The target was a bacterial DUF192 domain-containing protein.

Target sequence: MKLINKTSGKVLVENLEVADSFFTRMKGLLGRNNLPEGEGLHIIPCNDIHTFFMKFEFDAIFIDKKNIIRGLVENMQPGKVKFCFPAHSVIELCKGSISKTDTRLGDEVQFIIKS

Starting minibinder sequence: GEEIDLEDAERITVEDVKEEEEDGETYVTLTLKVKARGRWFYLTLQFLKSRQKAVLRALRRLKGDEESFDKYLQ

Structure prediction before any mutation:
């Protein structure tokens, strides 16, 4: 699955994994040593991020049920908790992705199934 | 944006701690009542039971209410 910033037309994530079960949502990126460029994780439903025991920094995007970006976190640090009440899901992606794609609050994202 | 860093919260209280078992692992569901930006929110965090003390200590260092946290850190 690919994630596009529909507003800008730029690719946010080339290979997006989905965490939509109890275990995968709870686990998130935990246990990984990095997140390779072009990779990302969509956690749904979810409106918070915690980085207890994380080993690396990453970018995160909070989106609502209409796929509108309601919160942005650049360079999320270990040992932090952030939440976004209006969000329905979270996209975790490579550090720097928000800046590289000029992604802004209010942008719409689009999920594309790869064929 | 509308994201809130828990570090900026005015107060954090442990509202509930529940345990669940699945696939031979014990998981904790932690419900926090968080005051931020003049409003109260409920926030639910989930983690392995083995990590409970570390998580609770980290949260208490932010703006955790001593009484509500201490009963789970004994």
């Amino acid at each position: 699955m690919k994630l596009i910033n529909k507003t800008s037309g730029k690719v946010l994530v080339e290979n997006l994994e989905v965490a939509d079960s109890f275990f995968t949502r709870m686990k998130g990126l935990l246990g990984r040593n990095n997140l390779p460029e072009g990779e990302g994780l969509h956690i749904i439903p979810c409106n918070d991020i915690h980085t207890f025991f994380m080993k690396f920094e990453f970018d995160a995007i909070f989106i609502d049920k209409k796929n509108i970006i309601r919160g942005l976190v650049e360079n999320m640090q270990p040992g932090k908790v952030k939440f976004c009440f209006p969000a329905h899901s979270v996209i975790e992606l490579c550090k720097g992705s928000i800046s590289k794609t000029d992604t802004r609050l209010g942008d719409e994202v689009q999920f594309i199934i790869k064929s | 944006g509308e994201e809130i860093d828990l570090e900026d919260a005015e107060r954090i209280t442990v509202e509930d701690v529940k345990e669940e078992e699945e696939d031979g692992e014990t998981y904790v569901t932690l419900t926090l009542k968080v005051k931020a930006r003049g409003r109260w929110f409920y926030l639910t965090l989930q983690f392995l039971k083995s990590r409970q003390k570390a998580v609770l200590r980290a949260l208490r260092r932010l703006k955790g209410d001593e009484e509500s946290f201490d009963k789970y850190l004994q």

Every structure and every judgment about binding below came from a computed prediction, and none was measured.

## Variant 1: Glu3→Val

The binder's loop residue Glu3 lay against target Phe62 and Gly71 and hydrogen-bonded to the backbone of Leu72. Its replacement by valine was computed to be favorable, and this variant became the template, the best design so far and the basis for further substitutions. Val3 kept the packing and also reached target Val73 and Lys82, suggesting that nonpolar contact here outweighed the lost hydrogen bond.

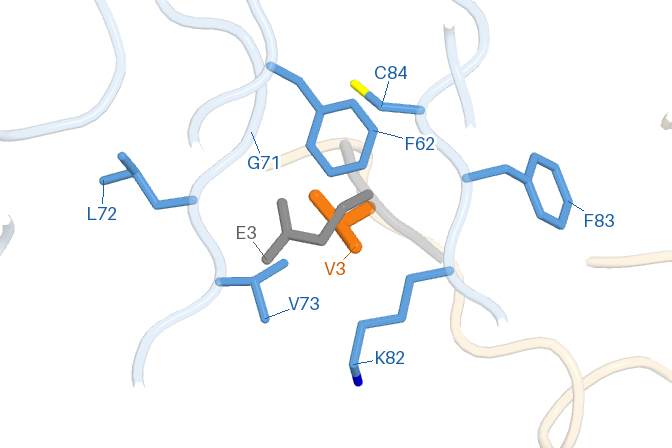
Glu3→Val, with the old side chain in gray, the new one in orange and target residues, including Phe62, Gly71, Val73 and Lys82, in blue. Throughout, dashed lines are the polar contacts of just the one model drawn; a bond that most other predictions lack is treated as absent in the text.

## Variant 2: Glu2→Leu + Leu43→Trp

In the template, loop residue Glu2 touched target Pro86, while Leu43, on the third strand, met target Asp48 and Phe83. The double substitution ranked far lower and was discarded. The binder could no longer be placed reliably on the target, leaving no contacts to show which change was responsible.

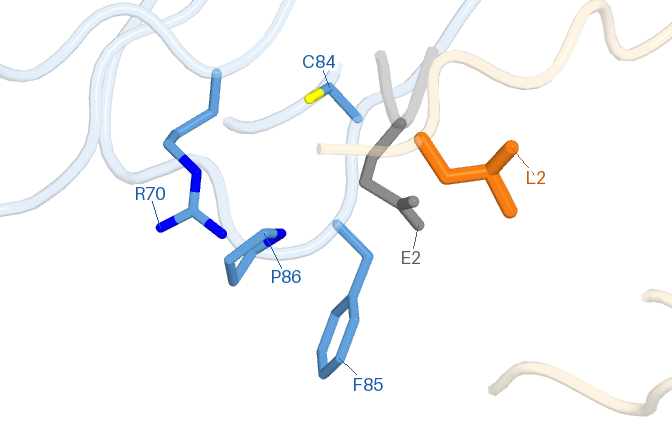
Glu2→Leu beside target Arg70, Phe85 and Pro86.

## Variant 3: Arg51→Ile + Ala54→Trp

Arg51 and Ala54, in the binder's helix, both rested on target Phe53. Changing them was predicted to be neutral, so the template stood. Both new residues met Phe53, and Trp54 also reached target Phe52. However, binder Val55 lost Phe53 and Ala58 lost Phe52, so the large ring may merely have redistributed the packing.

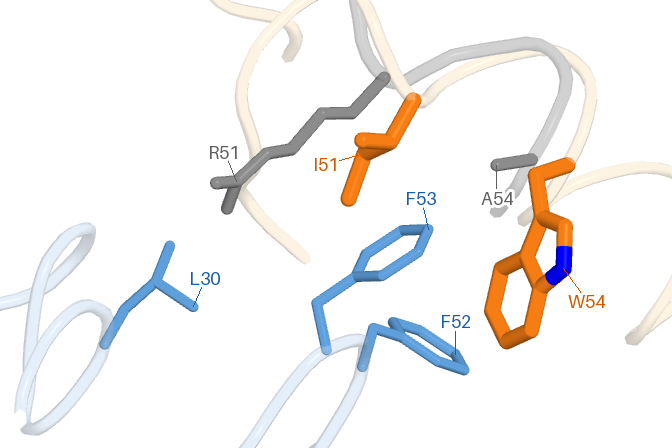
Arg51→Ile + Ala54→Trp with target Leu30, Phe52 and Phe53.

## Variant 4: Leu6→Phe + Gln46→Trp

Loop residue Leu6 packed against target Val81 and shared a backbone hydrogen bond with it; Gln46, on the third strand, touched target Phe22 and Met26. The variant was less likely to bind, by the model, and was dropped. Phe6 preserved the leucine's contacts, whereas Trp46 met target Phe23, Met26 and Lys27. Both position 46 and binder Tyr27 lost Phe22, a possible cost, although either substitution could have been responsible.

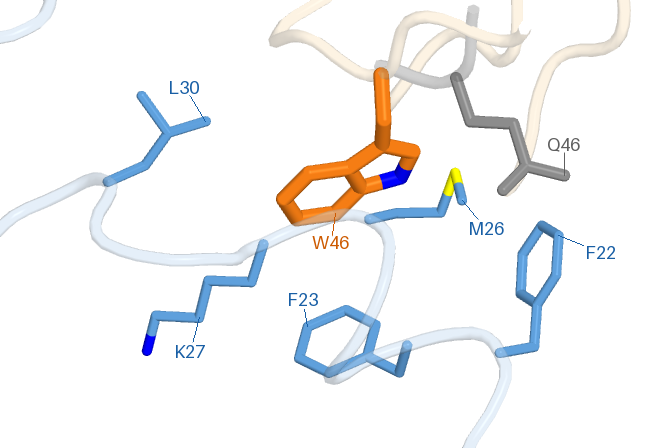
Gln46→Trp near target Phe22, Phe23, Met26 and Lys27.

## Variant 5: Glu2→Asn

Glu2, which touched target Pro86, was next changed alone. Predicted affinity stayed about level, and the template was retained. Asn2 kept that contact and hydrogen-bonded to the backbone of target Arg70. The negative charge appeared dispensable in this setting, and a few contacts gained elsewhere brought no evident benefit.

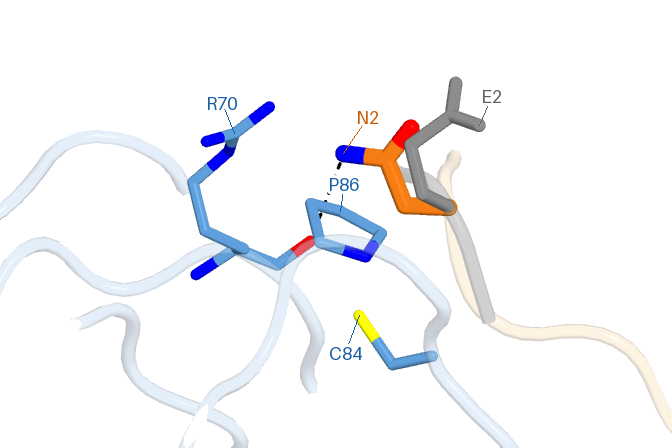
Glu2→Asn with target Arg70, Cys84 and Pro86.

## Variant 6: Glu7→Asp

Loop residue Glu7 formed a salt bridge with target Lys80. Shortening it to aspartate left the ranking essentially unchanged, and the change was not adopted. Asp7 made the same bridge, probably because the flexible lysine could reach a carboxylate at either distance.

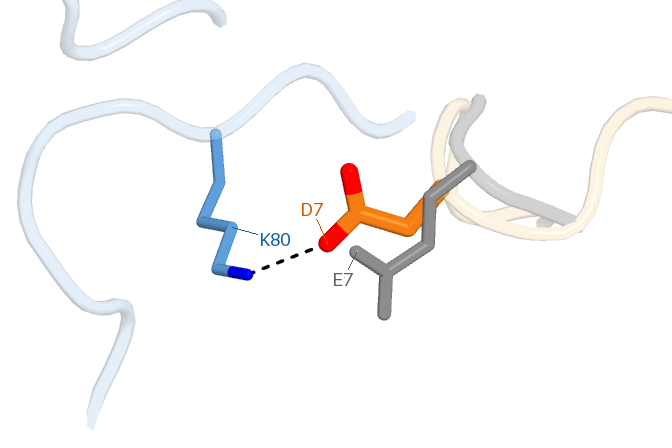
Glu7→Asp opposite target Lys80.

## Variant 7: Leu43→Gln + Val55→Gln

Strand residue Leu43 contacted target Asp48 and Phe83, and helix residue Val55 contacted target Phe52 and Phe53. The pair of glutamines was predicted to be deleterious and was set aside. Gln43 stayed on Phe83 and hydrogen-bonded to target Asn47, while Gln55 retained only Phe52. Polar amides are costly to strip of water, which may have made them poor partners for these aromatic surfaces.

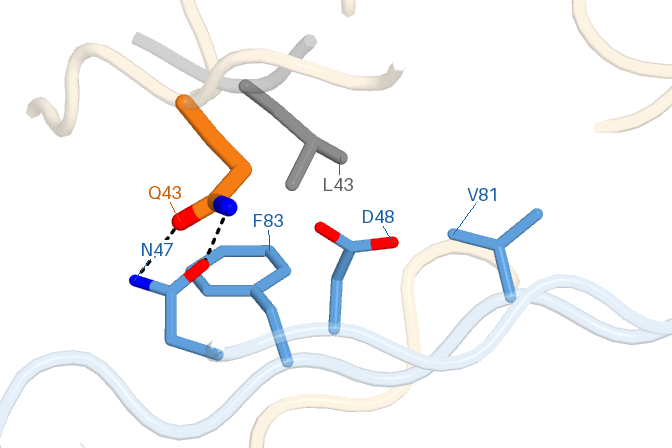
Leu43→Gln among target Asn47, Asp48, Val81 and Phe83.

## Variant 8: Glu2→Arg + Val3→Ala

Glu2 lay on target Pro86, and Val3 sat among target Phe62, Gly71, Val73 and Lys82. Predicted affinity fell sharply with the two replacements, and neither was kept. Arg2 shifted to target Leu105, and Ala3 reached only Phe62. Alanine probably left the valine's site underfilled, though a positive charge near target Arg70 could also have contributed.

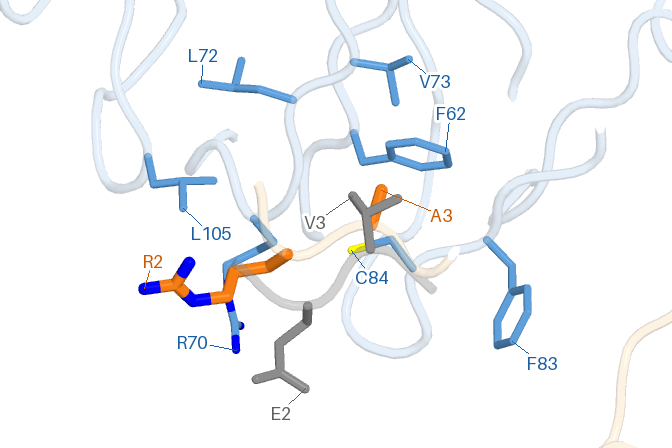
Glu2→Arg + Val3→Ala with target Phe62, Arg70, Val73 and Leu105.

## Variant 9: Tyr27→Met + Thr44→Gln + Arg51→His

Tyr27, on the binder's second strand, covered target Phe22, Phe23 and Met26. Thr44, on the third, only grazed target Asp48, and Arg51 leaned on target Phe53. The combination ranked higher and became the template. Each new residue kept its predecessor's partners. Elsewhere, binder Leu45 gained contact with target Val81 and Gln46 made a backbone hydrogen bond to target His50, while Val55 lost Phe53. The third strand may have settled more closely, but no single substitution could be credited.

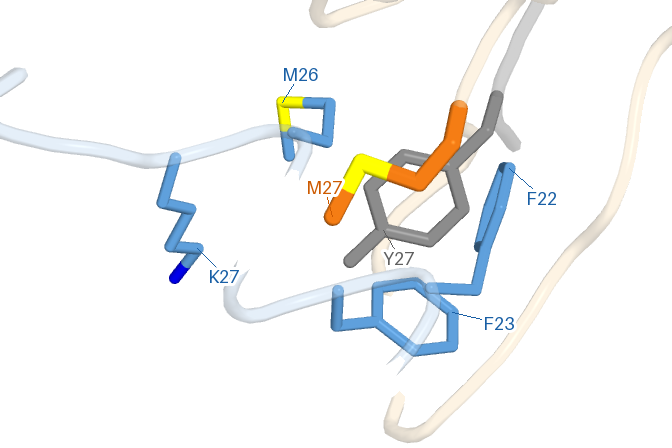
Tyr27→Met against target Phe22, Phe23 and Met26.

## Variant 10: Leu45→Glu

Leu45, on the third strand, now packed against target Val81. Glutamate here was computed to be strongly unfavorable, so leucine stayed. Glu45 gave up that packing and lay close to target Asp48, and the hydrogen bond from binder Gln46 to target His50 disappeared. Repulsion between the carboxylates, added to the loss of a nonpolar contact, was the likely cause.

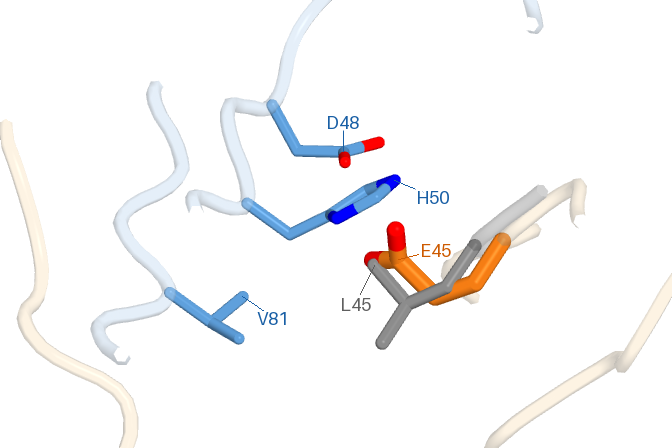
Leu45→Glu near target Asp48, His50 and Val81.

## Variant 11: Met27→Gln + Ala54→Lys

Met27 spanned target Phe22, Phe23 and Met26, and Ala54 touched target Phe53. This variant ranked lower and was not pursued. Lys54 still met Phe53, but Gln27 no longer reached Phe23. Both changes put polar groups beside hydrophobic patches, so either might have carried the penalty.

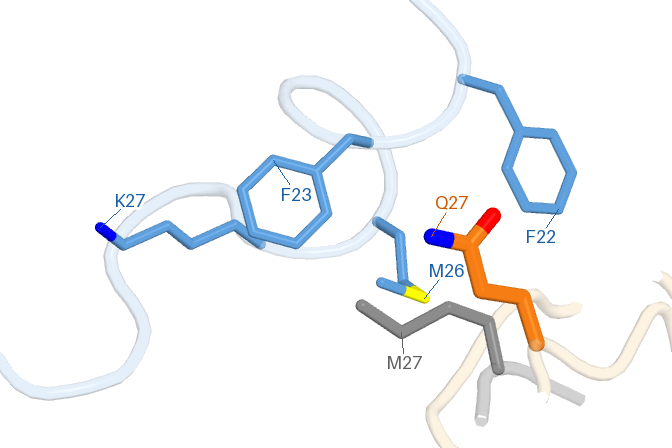
Met27→Gln with target Phe22, Phe23 and Met26.

## Variant 12: Leu6→Ala + Leu59→Ser

Leu6 lay against target Val81, and Leu59, in the helix, against target Phe52. With both shortened, the design was much less likely to bind, by the model, and was rejected. Ala6 retained its backbone hydrogen bond and contact with Val81, whereas Ser59 had no persistent partner. Lost hydrophobic surface was a plausible explanation, although its division between the sites remained unknown.

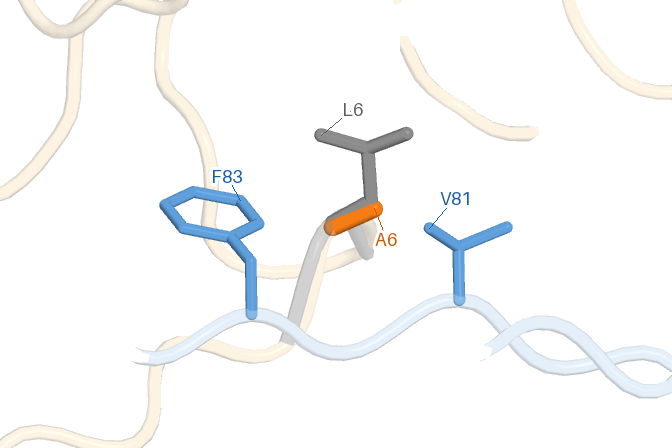
Leu6→Ala beside target Val81 and Phe83.

## Variant 13: Leu6→Phe

Leu6, the partner of target Val81, was this time enlarged with no accompanying change. Predicted affinity fell, and the template kept its leucine. Phe6 maintained the backbone hydrogen bond and the packing and even added target Phe83, so the contacts did not explain the decline. The result did suggest that Trp46 need not have been the sole problem in variant 4.

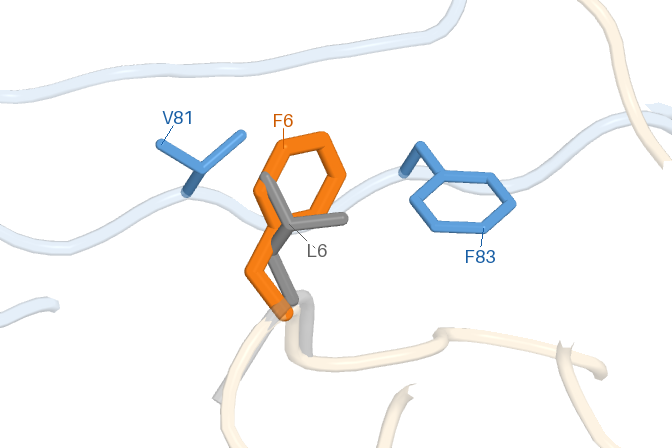
Leu6→Phe beside target Val81 and Phe83.

## Variant 14: Ile4→Arg

Loop residue Ile4 packed against target Phe83 and paired with its backbone. Arginine was predicted to be deleterious and was not carried forward. Arg4 preserved both interactions, but other contacts vanished, including those of binder Asp5 with target Lys82 and binder Val34 with Phe83. The long, charged side chain may have disturbed the cluster around that ring.

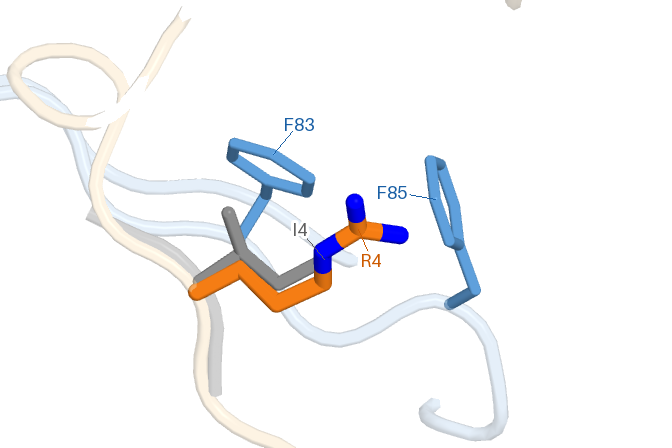
Ile4→Arg with target Phe83 and Phe85.

## Variant 15: Glu2→Asn + His51→Arg

In the current template, Glu2 touched target Pro86 and made both a salt bridge and a backbone hydrogen bond with target Arg70; His51 rested on target Phe53. The pair of substitutions was computed to be unfavorable and was dropped. Arg51 still met Phe53, and Asn2 touched Pro86 and bonded to the Arg70 backbone without a salt bridge. Since Asn2 had been neutral earlier, histidine may have been preferable at position 51, but the template had changed and the lost bridge could also have mattered.

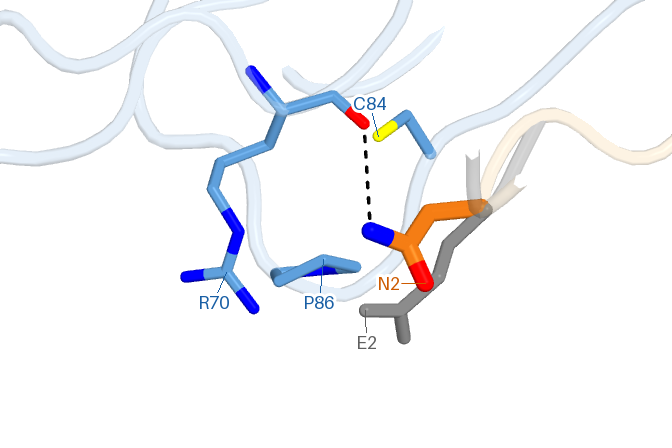
Glu2→Asn near target Arg70, Cys84 and Pro86.

## Variant 16: Phe41→Met

Phe41, on the third strand, lay against target Phe83 and Phe85. The methionine variant ranked lower, leaving the template unchanged. Met41 reached both rings, but binder Val34 lost contact with Phe83. A rigid aromatic side chain probably supported this cluster better than a flexible one.

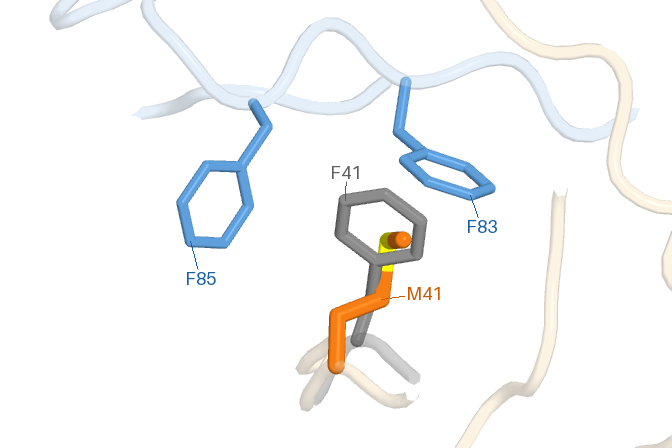
Phe41→Met against target Phe83 and Phe85.

## Variant 17: Val55→Ile + Leu59→Ile

Helix residues Val55 and Leu59 each contacted target Phe52. Isoleucine at both positions was predicted to be beneficial, and the variant became the template. Both kept Phe52, and Ile55 also reached target Phe53. Its extra carbon may have helped fill the space beside the two rings, although the contribution of Ile59 was not separated.

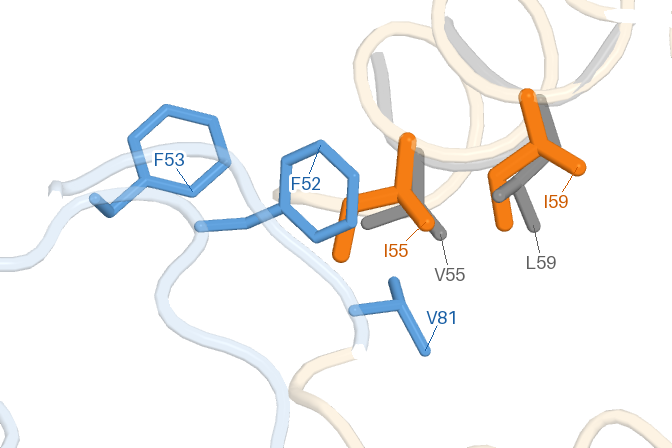
Val55→Ile + Leu59→Ile with target Phe52, Phe53 and Val81.

## Variant 18: Glu7→Asp + Asp23→Arg + Gln46→Ile

Glu7 paired with target Lys80, and binder loop residue Asp23 had no stable partner. Gln46 touched target Phe22 and Met26 and made a backbone hydrogen bond to His50. The triple substitution was predicted to be neutral and was not retained. Asp7 and Ile46 reproduced the old contacts, and Arg23 reached target Phe23. The glutamine's amide thus seemed unnecessary, as expected for a hydrogen bond made by the backbone.

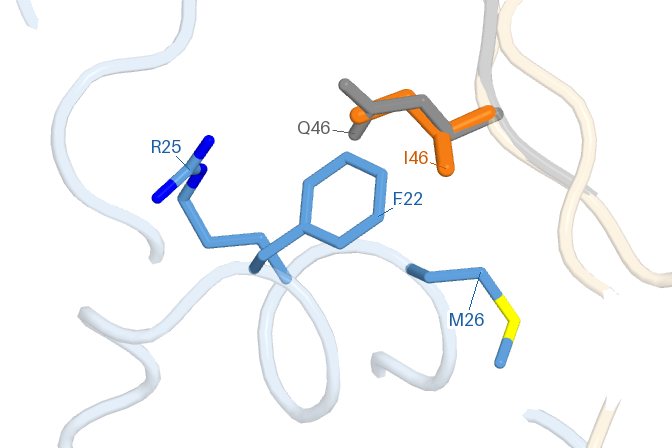
Gln46→Ile near target Phe22, Arg25 and Met26.

## Variant 19: Glu20→Thr

Glu20, on the binder's first strand, lay against target Phe22. The threonine variant ranked about level with the template, which was kept. Thr20 touched the same ring, suggesting that this contact required neither the charge nor the length of glutamate.

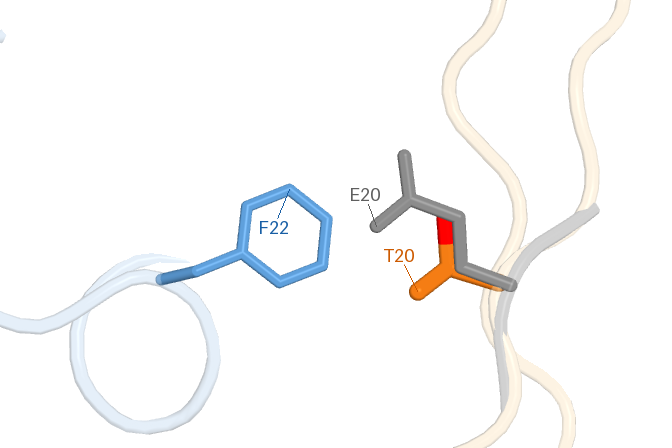
Glu20→Thr beside target Phe22.

## The resulting design

The best design overall was variant 17, which ranked far higher than the starting minibinder and had a confidently predicted interface. It carried Glu3→Val + Tyr27→Met + Thr44→Gln + Arg51→His + Val55→Ile + Leu59→Ile.

Final sequence: GEVIDLEDAERITVEDVKEEEEDGETMVTLTLKVKARGRWFYLQLQFLKSHQKAILRAIRRLKGDEESFDKYLQ

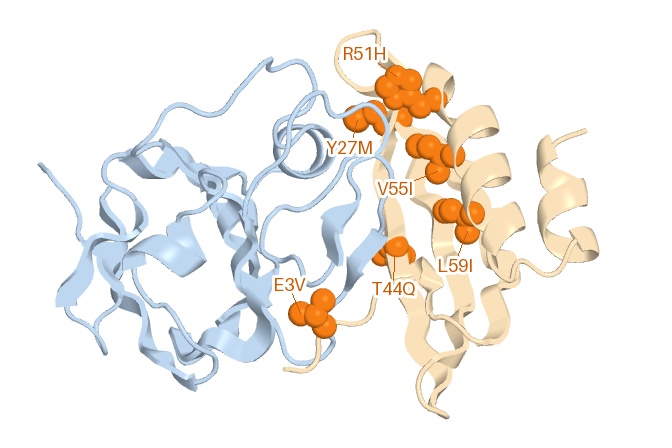
The final complex, with the target in pale blue, the binder in pale orange and the side chains that differ from the start as orange spheres.

The predictions favored a binder that covered the target's exposed phenylalanines with nonpolar side chains of suitable size. In the binder's N-terminal loop, Ile4 and Leu6 paired with the backbones of target Phe83 and Val81, while Val3, the only individually isolated gain, occupied the site by target Phe62 and Val73. The strands were best served by aromatic Phe41 against target Phe83 and Phe85 and by aliphatic Leu45 against target Val81.

Evidence from combined substitutions was less direct. It favored binder Leu43 on target Phe83, Met27 on the target's helical patch of Phe22, Phe23 and Met26, and Ile55 and Ile59, possibly helped by His51, on the target loop bearing Phe52 and Phe53. Either acid served at binder position 7 opposite target Lys80, and positions 20 and 46 tolerated threonine and isoleucine, respectively.

The predictions argued most clearly against an acid at binder position 45 near target Asp48, and also against arginine at 4, phenylalanine at 6 and methionine at 41. Combinations that shrank positions 3, 6 or 59, put glutamine at 27, 43 or 55, or put tryptophan at 43 or 46 were also disfavored.